# Substitutions in an antibody Fv against Saliphagus cytidine deaminase

The target, cytidine deaminase from Saliphagus (possibly one domain of it): MTDRQDLIEAAREIQTEAHVPYSEYRVGAAIETTDGEVYTGCNIENANYSNSLHAEEVAVGKAIADGNRDFSRIAVSSSRRDGVTPCGMCRQTLAEFCGEEFPVFCDADGEVEAYTLGELLPAAISEETLE

The starting Fv: VH: QVQLQQSGAELVKPGASVKLSCKASGYPFIRAFMYWVKQRPGQGLEWIGEIEILFRATNFNEKFKSKATLTVDKSSSTAYMQLSSLTSEDSAVYYCTRGGSDDYWGQGTLVTVSA VL: DIQMTQSPASLSVSVGETVTITCRASENIKKELAWYQQKQGKSPQLLVYAASNLKDGVPSRFSGSGSGTQYSLKINSLQSEDFGSYYCQHSRSTPWTFGGGTKLEIK

Predicted structure:
């Protein structure tokens, strides 16, 4: 298991790779598998939209494409002082693979807050609500 | 208004243990970390360790790993540090702090270890 | 562990002078560095975070700078209320070690 600080630092470091020519708002994400592997992602903007791909989705996507389905925690880091949590779409993506107690660490310019995924998605669509 | 209110001064004998408290108010306690810092009289600051409150995950400066135990009571928004096997080297002021850009520190608790 | 070497250990200066305090890290801390002021008998108070960001309410005569392993706190036009001790602290990795401190005394 990666140290909590090391996971947050991975999210901070990958944000420097963000492609954000329109907003300059950099976000990095680092997700840890239950085997201790870490996958990182950063946001990618395109000409039609300022924030086309979310850091969390890039990180999860890389991990899934590499065959992983079991995750222990995620860190998300923003280059701004405002608090950052996974967006609604990113939260739903995490919910496909992670339970309500899944740890989410949110770093906003050095100030870190901890959440469970369940707290972030109290009204999210789930397998129990789909028919 | 953020406050960190620490327990009162302690006078203890060598070999004993002491449990210091840090009661938080004015912010969402379980979102944050709590950090503990030691300062011997006339000396600098030493980082003891941290506890991430929601999951109770701890990290320590190796120097203090066998000396300090960090716990929390979520319902009372209180963090605790227990210091064991006290010696004169443990005589210090101990601070709790939230840290970050909204830096808040407790007022400190003086621990005096005297035979 | 990352070691922080702070200098000078003490300094006597007059009101109105400019002071620079330095911290050197044993490895790259990527601007994850804070500066604290501690007045006698009081808890430390944050002045600067992330190497160069001034905490709200801190006078603009304080400024932080640096990158990599080298960091500085500068106090322009020193005031009588600025005496006390100053500490750097990195937050790159645990343990979050402090520099040894600088005692600033006003002549």
């Amino acid at each position: 298991m990666t140290d909590r600080q090391d996971l947050i630092e991975a999210a901070r470091e990958i944000q420097t790779e963000a492609h954000v020519p329109y907003s300059e708002y950099r976000v990095g994400a680092a997700i840890e598998t239950t085997d201790g592997e870490v996958y990182t992602g950063c946001n990618i903007e395109n000409a039609n939209y300022s924030n086309s791909l979310h850091a969390e989705e890039v990180a999860v996507g890389k991990a899934i494409a590499d065959g992983n389905r079991d995750f222990s925690r995620i860190a998300v880091s923003s280059s701004r002082r405002d608090g950052v949590t996974p967006c609604g779409m990113c939260r739903q993506t995490l919910a496909e693979f992670c339970g309500e107690e899944f740890p989410v660490f949110c770093d906003a310019d050095g100030e870190v807050e901890a959440y469970t995924l369940g707290e972030l998605l109290p009204a999210a669509i789930s397998e129990e609500t789909l028919e | 208004q953020v406050q960190l209110q620490q327990s009162g001064a302690e006078l203890v004998k060598p070999g004993a243990s002491v449990k210091l408290s840090c009661k938080a108010s004015g912010y969402p306690f379980i979102r944050a970390f709590m950090y503990w810092v030691k300062q011997r009289p006339g000396q600098g600051l030493e980082w003891i360790g941290e506890i991430e409150i929601l999951f109770r995950a701890t990290n320590f400066n190796e120097k203090f790993k066998s000396k300090a135990t960090l716990t929390v009571d979520k319902s009372s928004s209180t963090a605790y540090m227990q210091l064991s096997s006290l010696t004169s080297e443990d005589s210090a002021v101990y601070y709790c702090t939230r840290g970050g850009s909204d830096d808040y520190w407790g007022q400190g608790t003086l621990v005096t270890v005297s035979a | 562990d990352i070691q922080m070497t702070q200098s000078p250990a003490s300094l006597s200066v007059s009101v109105g002078e400019t002071v620079t305090i330095t911290c050197r890290a044993s490895e790259n801390i990527k601007k994850e560095l804070a500066w604290y002021q501690q007045k006698q008998g009081k808890s430390p108070q944050l002045l600067v975070y992330a190497a160069s960001n001034l905490k709200d309410g801190v006078p603009s005569r304080f400024s932080g700078s640096g990158s990599g392993t080298q960091y500085s706190l500068k106090i322009n036009s020193l005031q009588s209320e600025d005496f006390g001790s100053y500490y750097c602290q990195h937050s790159r990795s645990t343990p979050w070690t402090f520099g040894g401190g600088t005692k600033l005394e006003i002549k």

The site had a helical side, with R4, Q5, E9, R12 and E13, and a strand side, with P103, F105 and E111 through T116. Around them lay loop residues D3, R81, D109 and G110, and helical E119. Binder residues are marked VH or VL and unmarked residues are the target's, all numbered sequentially along each chain. Every structure and outcome here was computed, not measured.

## 1. VH A32L, VH S101Y, VL K30Y

For VH A32L, VH S101Y and VL K30Y, predicted binding was lower than at the start. In CDR-H1, VH L32 packed on E111 and E113, where alanine had only grazed V112. In CDR-H3, VH Y101 traded serine's hydrogen bond with E111 for one with R81 and packed on D109 and G110. VL Y30 found nothing to replace lysine's salt bridge to E13, a loss that may have outweighed the new packing.

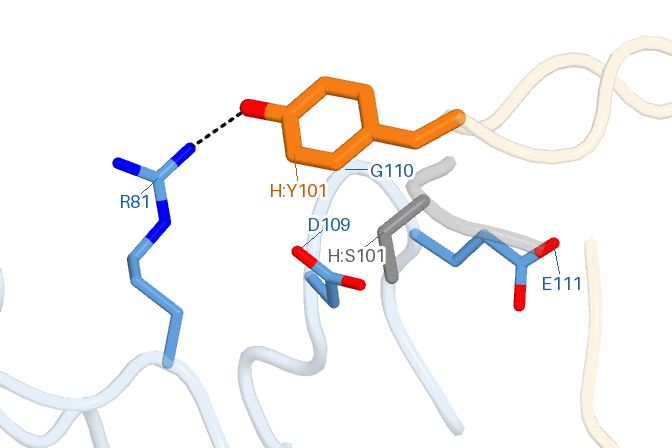
VH S101Y beside R81, D109, G110 and E111, with the old side chain gray, the new one orange and target residues blue. These views use one predicted model apiece and draw its polar contacts as dashes; the discussion ignores those that don't recur across predictions.

## 2. VL K31R, VL E32Y

The VL K31R, VL E32Y variant was modelled as an impaired binder. Neither residue at VL 31 held a steady contact. Its CDR-L1 neighbour VL E32 had formed a salt bridge with R12 while lying close to the like-charged E9. Tyrosine removed both attraction and repulsion and packed on R12, possibly a poor trade in this setting.

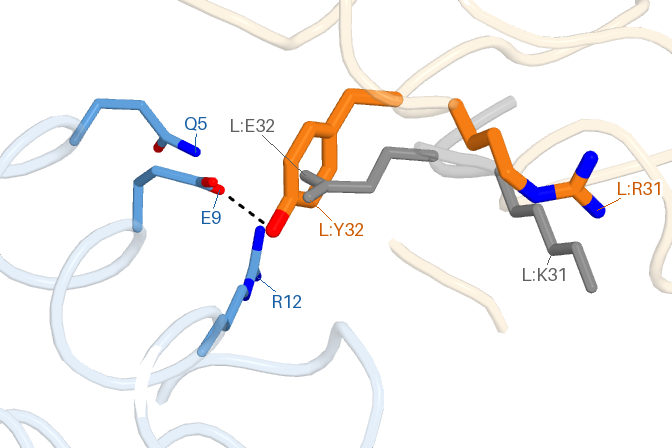
VL E32Y and VL K31R with Q5, E9 and R12.

## 3. VH F33Y, VH L54F, VL R92Y

With VH F33Y, VH L54F and VL R92Y, the predicted hold on the target was far weaker. No reliable pose emerged, so only the old contacts offered clues. VH F33 had packed on R4 and V112, VH L54 on A114 and Y115, and VL R92 had bridged to E9 and E13. Crowding or the lost charge could have been responsible.

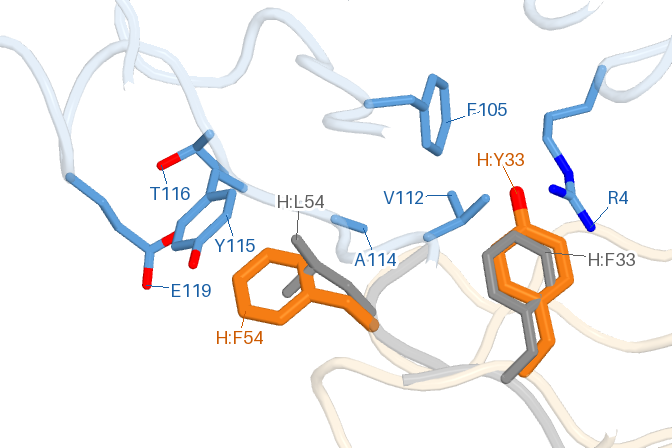
VH L54F and VH F33Y with R4, F105, V112, A114, Y115, T116 and E119.

## 4. VH R31V, VH N59R, VH D102P

The VH R31V, VH N59R, VH D102P variant seemed, by prediction, to bind much less strongly than the best design so far, and could not be placed with confidence. VH R31 had packed on E113 and Y115, hydrogen-bonded to the A114 backbone and paired with E119, a charge pairing valine cannot make. VH N59 had hydrogen-bonded to D3. Proline removed the like charge of VH D102 near E111 but may have constrained CDR-H3.

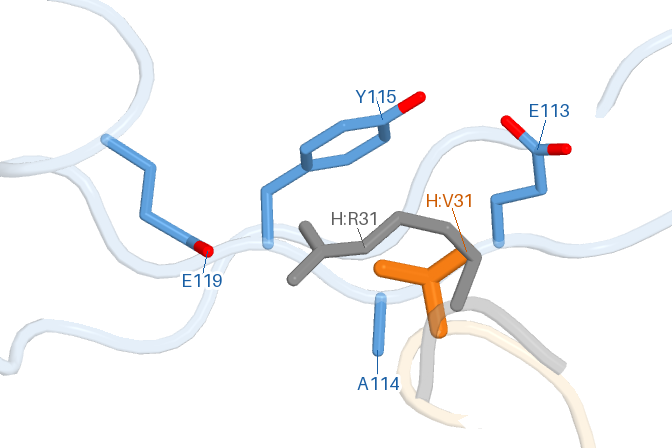
VH R31V, laid onto the earlier design's pose, with E113, A114, Y115 and E119.

## 5. VH F33A, VL E32Y, VL W96F

For VH F33A, VL E32Y and VL W96F, computed binding held steady. VH A33 only brushed R4, but VH E52 gained a salt bridge to that arginine while losing its packing on A114. VL Y32 again packed on R12, and VL F96 lay on Q5 as tryptophan had. The ring at VH 33 and the acid at VL 32 both looked dispensable in this combination, which was not carried forward.

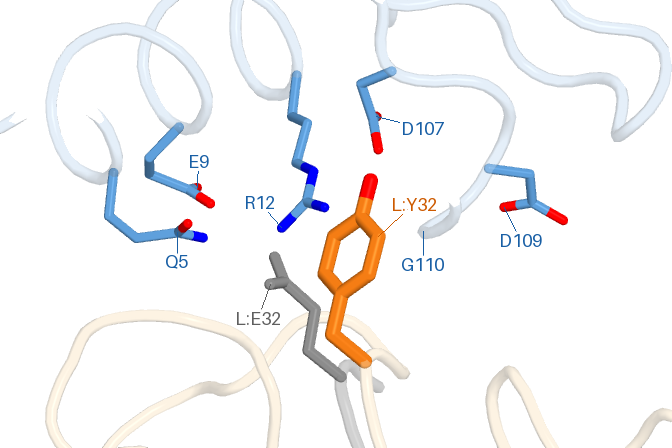
VL E32Y with Q5, E9, R12, D107, D109 and G110.

## 6. VH R31K, VL Y49A

The verdict on VH R31K with VL Y49A was a severely impaired predicted binder, with no dependable pose. Lysine keeps the charge but lacks arginine's reach and hydrogen-bonding range, which may have mattered between A114 and E119. Alanine also removed the framework tyrosine that had packed on and hydrogen-bonded to R81, so the cause remained ambiguous.

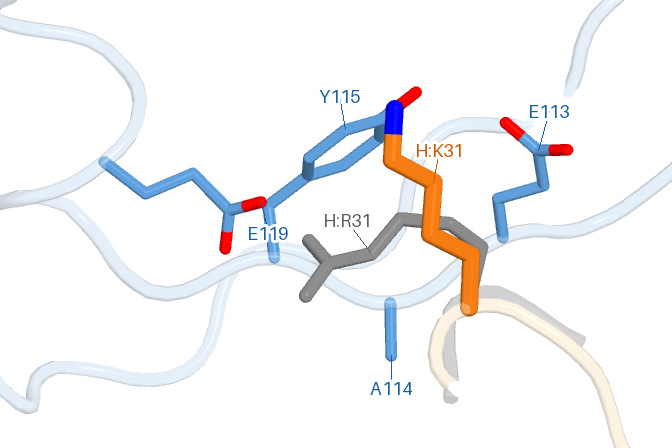
VH R31K with E113, A114, Y115 and E119.

## 7. VH R31F, VL R92Y

In the VH R31F, VL R92Y variant, the modelled grip was much weaker, and the placement was again uncertain. Both arginines had faced glutamates, E119 for VH R31 and E9 and E13 for VL R92. Aromatic rings offer packing surface but cannot balance those charges, which plausibly explained the loss.

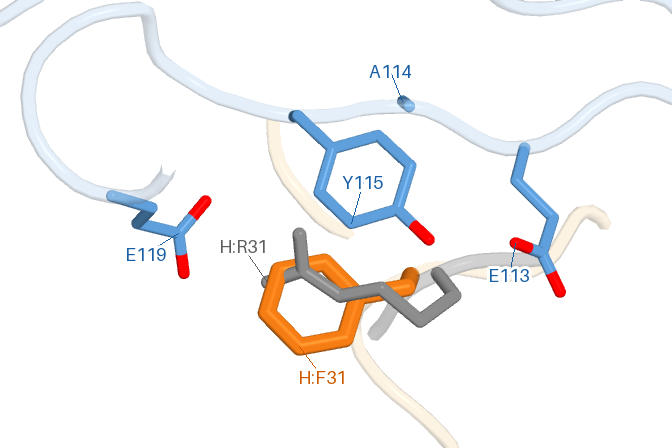
VH R31F, laid onto the earlier design's pose, with E113, A114, Y115 and E119.

## 8. VH S101V, VL N53F, VL R92Y

VH S101V, VL N53F and VL R92Y appeared to give weaker predicted binding than the best design so far. VH V101 gave up the hydrogen bond to E111 for packing and a backbone hydrogen bond with D109. VL F53 lost asparagine's faint contact with D109. VL Y92 still packed on E9 and hydrogen-bonded to E13, but without the salt bridges, a likely cost. Since a pose survived here, VL R92Y probably did not by itself explain variants 3 and 7.

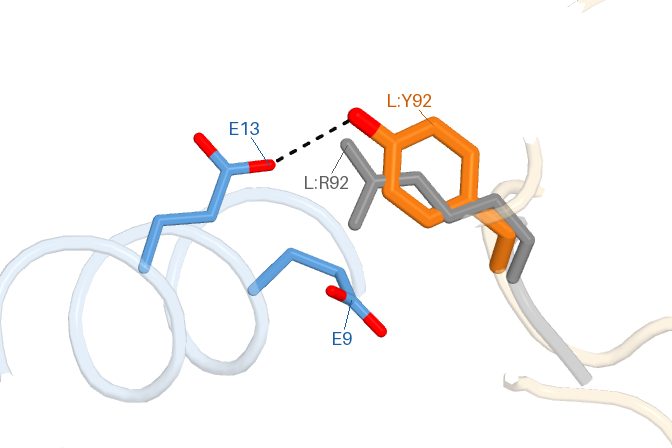
VL R92Y with E9 and E13.

## 9. VH G100V, VL S91T, VL S93R

For VH G100V, VL S91T and VL S93R, expected binding was lower. VH V100 gained a hydrogen bond to E111 through its backbone, where glycine had made no steady contact. In CDR-L3, VL T91 lost serine's backbone hydrogen bond to Q5, and VL R93 merely skimmed D3, Q5 and D6. The extra bulk may have unsettled that loop against the helix.

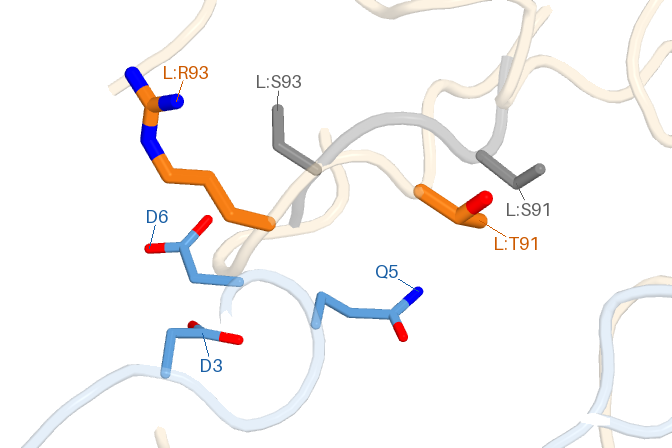
VL S91T and VL S93R with D3, Q5 and D6.

## 10. VH E50S, VH G99Y, VL Y49G

The VH E50S, VH G99Y, VL Y49G variant came out as a greatly impaired binder in the model. VH S50 hydrogen-bonded to Q5 in place of glutamate's salt bridge with R4, VL G49 let go of R81, and VH Y99, like glycine, made no steady contact. The links from VH S101 to E111 and VL E32 to R12 also disappeared. Releasing these target arginines together probably contributed.

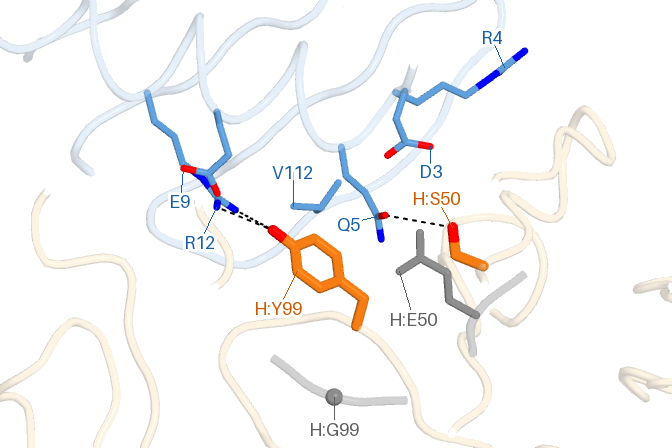
VH E50S and VH G99Y with D3, R4, Q5, E9, R12 and V112.

## 11. VH A32K, VH D102L

With VH A32K and VH D102L, the predicted hold was stronger, and this became the best design so far. Where alanine had hardly reached the strand, VH K32 formed salt bridges with E111 and E113 and packed on E113. VH L102 made no steady contact but removed an acid beside E111, although VH D103 now lay near it. VL N53 gained a hydrogen bond to D109, and VL W96 lost its packing on Q5. Either substitution could have helped by better suiting this acidic patch.

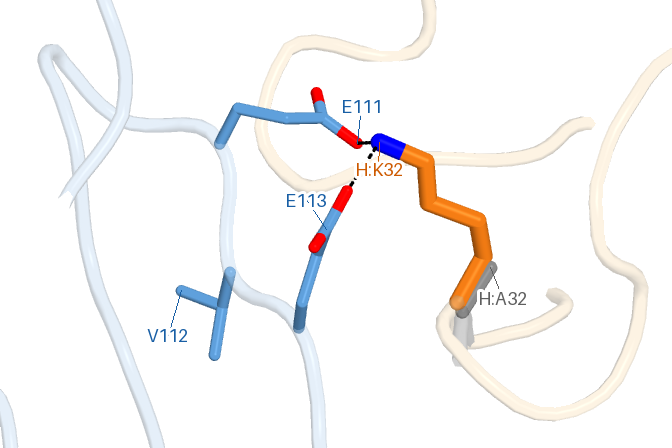
VH A32K with E111, V112 and E113.

## 12. VH K32G, VL E32D

The VH K32G, VL E32D variant looked, in the computation, to bind far less strongly than the best design so far. Glycine gave up lysine's salt bridges and packing, though VH R98 now paired with E111. The shorter VL D32 paired with R81 instead of R12 and remained near the like-charged E9. Hydrogen bonds from VL N53 to D109 and VL S91 to Q5 were lost too, suggesting a wider shift in fit.

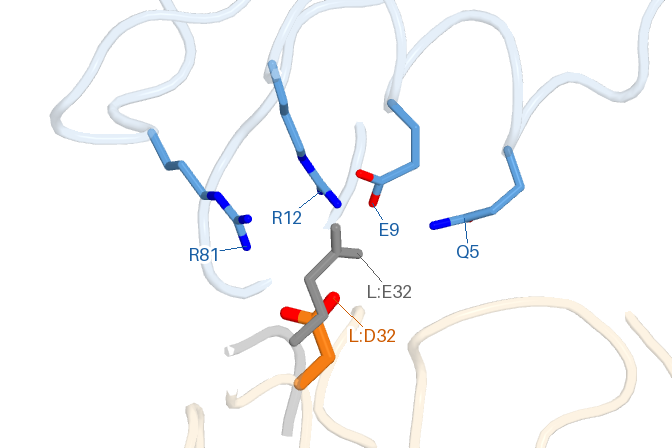
VL E32D with Q5, E9, R12 and R81.

## 13. VH F33E, VH F55L, VL R92N

For VH F33E, VH F55L and VL R92N, predicted binding was much lower, with no trustworthy pose. In CDR-H2, VH F55 had covered P103, F105, Y115 and T116, a largely nonpolar patch that leucine might fill less well. Glutamate put a charge where VH F33 had packed on R4 and V112, and asparagine could not replace the salt bridges of VL R92.

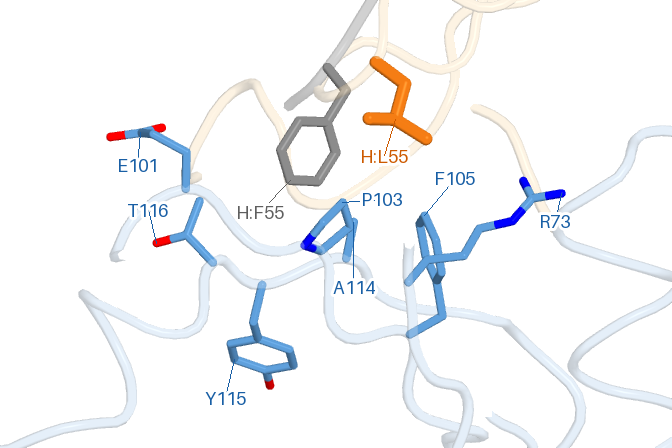
VH F55L with R73, E101, P103, F105, A114, Y115 and T116.

## 14. VH K32L, VH F33A, VH S101Y

The VH K32L, VH F33A, VH S101Y variant was predicted to be an improved binder and became the best design so far. VH L32 kept the packing on E113 without the salt bridges, and VH A33 largely withdrew from R4 and V112. VH S101 had by now only grazed G110 and E111, whereas tyrosine packed on both and hydrogen-bonded to the backbone of D109 and E111.

VH L32 and VH Y101 had also appeared in variant 1, where the tyrosine bonded to R81. Here VL K30 was intact and VH carried A33 and L102, so the surroundings evidently mattered, but no single substitution could be credited.

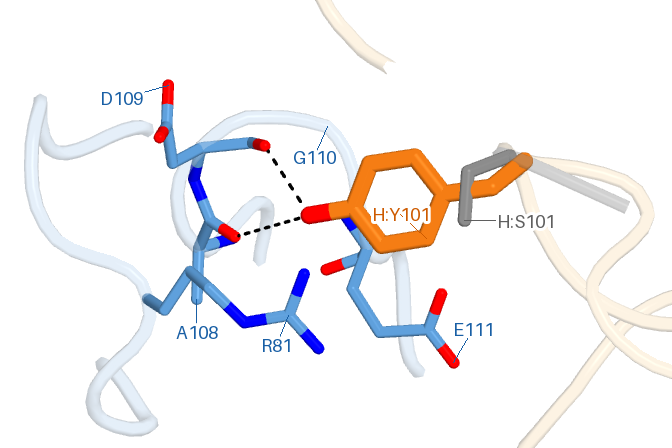
VH S101Y with R81, A108, D109, G110 and E111.

## 15. VH L32I, VH Y101I

In the VH L32I, VH Y101I variant, the computed hold was essentially unchanged, so the best design so far stayed. VH I32 touched V112 and E113 only lightly. VH I101 packed on G110 and E111 without tyrosine's hydrogen bonds, while VL N53 and VL W96 regained their contacts with D109 and Q5. Packing at VH 101 may have counted for more than the hydroxyl.

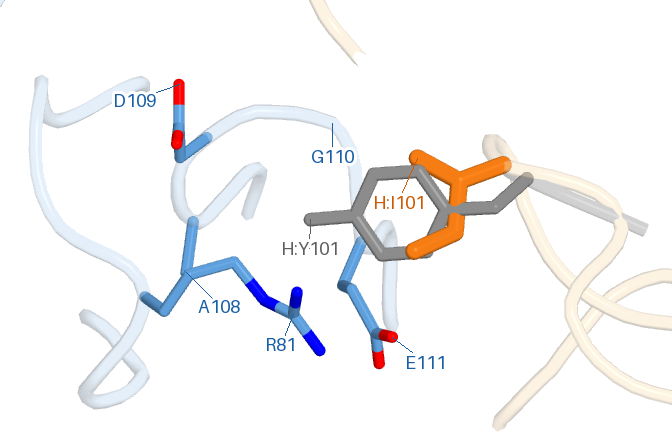
VH Y101I with R81, A108, D109, G110 and E111.

## 16. VH L54Y, VH G99Y

VH L54Y with VH G99Y seemed to bind much less strongly in the prediction than the best design so far. VH Y54 kept leucine's packing on A114 and Y115, extended it to T116 and E119, and hydrogen-bonded to E119. VH Y99, like glycine, scarcely touched E111. These contacts did not explain the drop, though strain from either ring was possible.

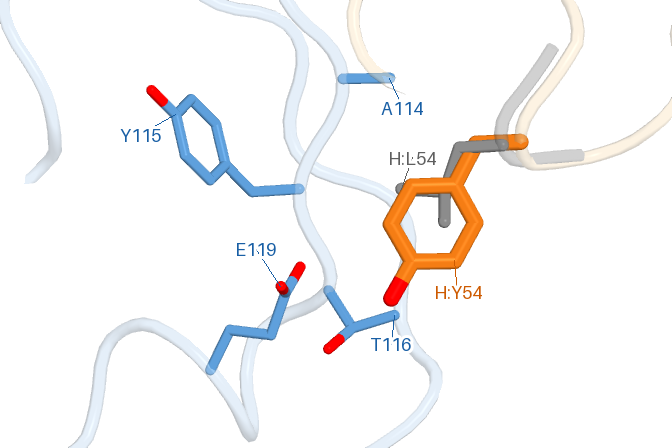
VH L54Y with A114, Y115, T116 and E119.

## What the predictions favor

The overall best was variant 14, carrying VH A32L, F33A, S101Y and D102L. Its modelled interface was confident, and its predicted binding was far better than the start's.

The final Fv: VH: QVQLQQSGAELVKPGASVKLSCKASGYPFIRLAMYWVKQRPGQGLEWIGEIEILFRATNFNEKFKSKATLTVDKSSSTAYMQLSSLTSEDSAVYYCTRGGYLDYWGQGTLVTVSA VL: DIQMTQSPASLSVSVGETVTITCRASENIKKELAWYQQKQGKSPQLLVYAASNLKDGVPSRFSGSGSGTQYSLKINSLQSEDFGSYYCQHSRSTPWTFGGGTKLEIK

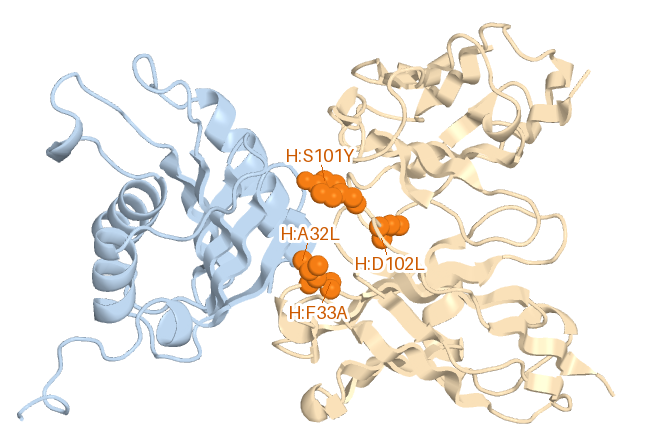
The final complex, target pale blue and binder pale orange, with side chains that differ from the start as orange spheres.

On the strand side, the predictions favored arginine at VH 31 against A114 and E119, with VH L54 and VH F55 covering the surface around Y115. Near E111 and E113 they favored leucine, isoleucine or lysine at VH 32, tyrosine or isoleucine at VH 101, and leucine over aspartate at VH 102. Alanine sufficed at VH 33.

On the helical side, they favored complementary charges: VH E50 for R4, VL K30 for E13 and VL R92 for E9 and E13. VL E32 paired with R12, though tyrosine was tolerated there in one combination. VH N59, VL S91 and VL T94 hydrogen-bonded around D3 and Q5, and VL Y49 held R81.

Every variant changed several residues, so the warnings are inferences. The predictions argued against replacing VH R31 or VL R92, truncating VL Y49, and putting glycine at VH 32, an aromatic ring at VH 54 or tyrosine at VH 99.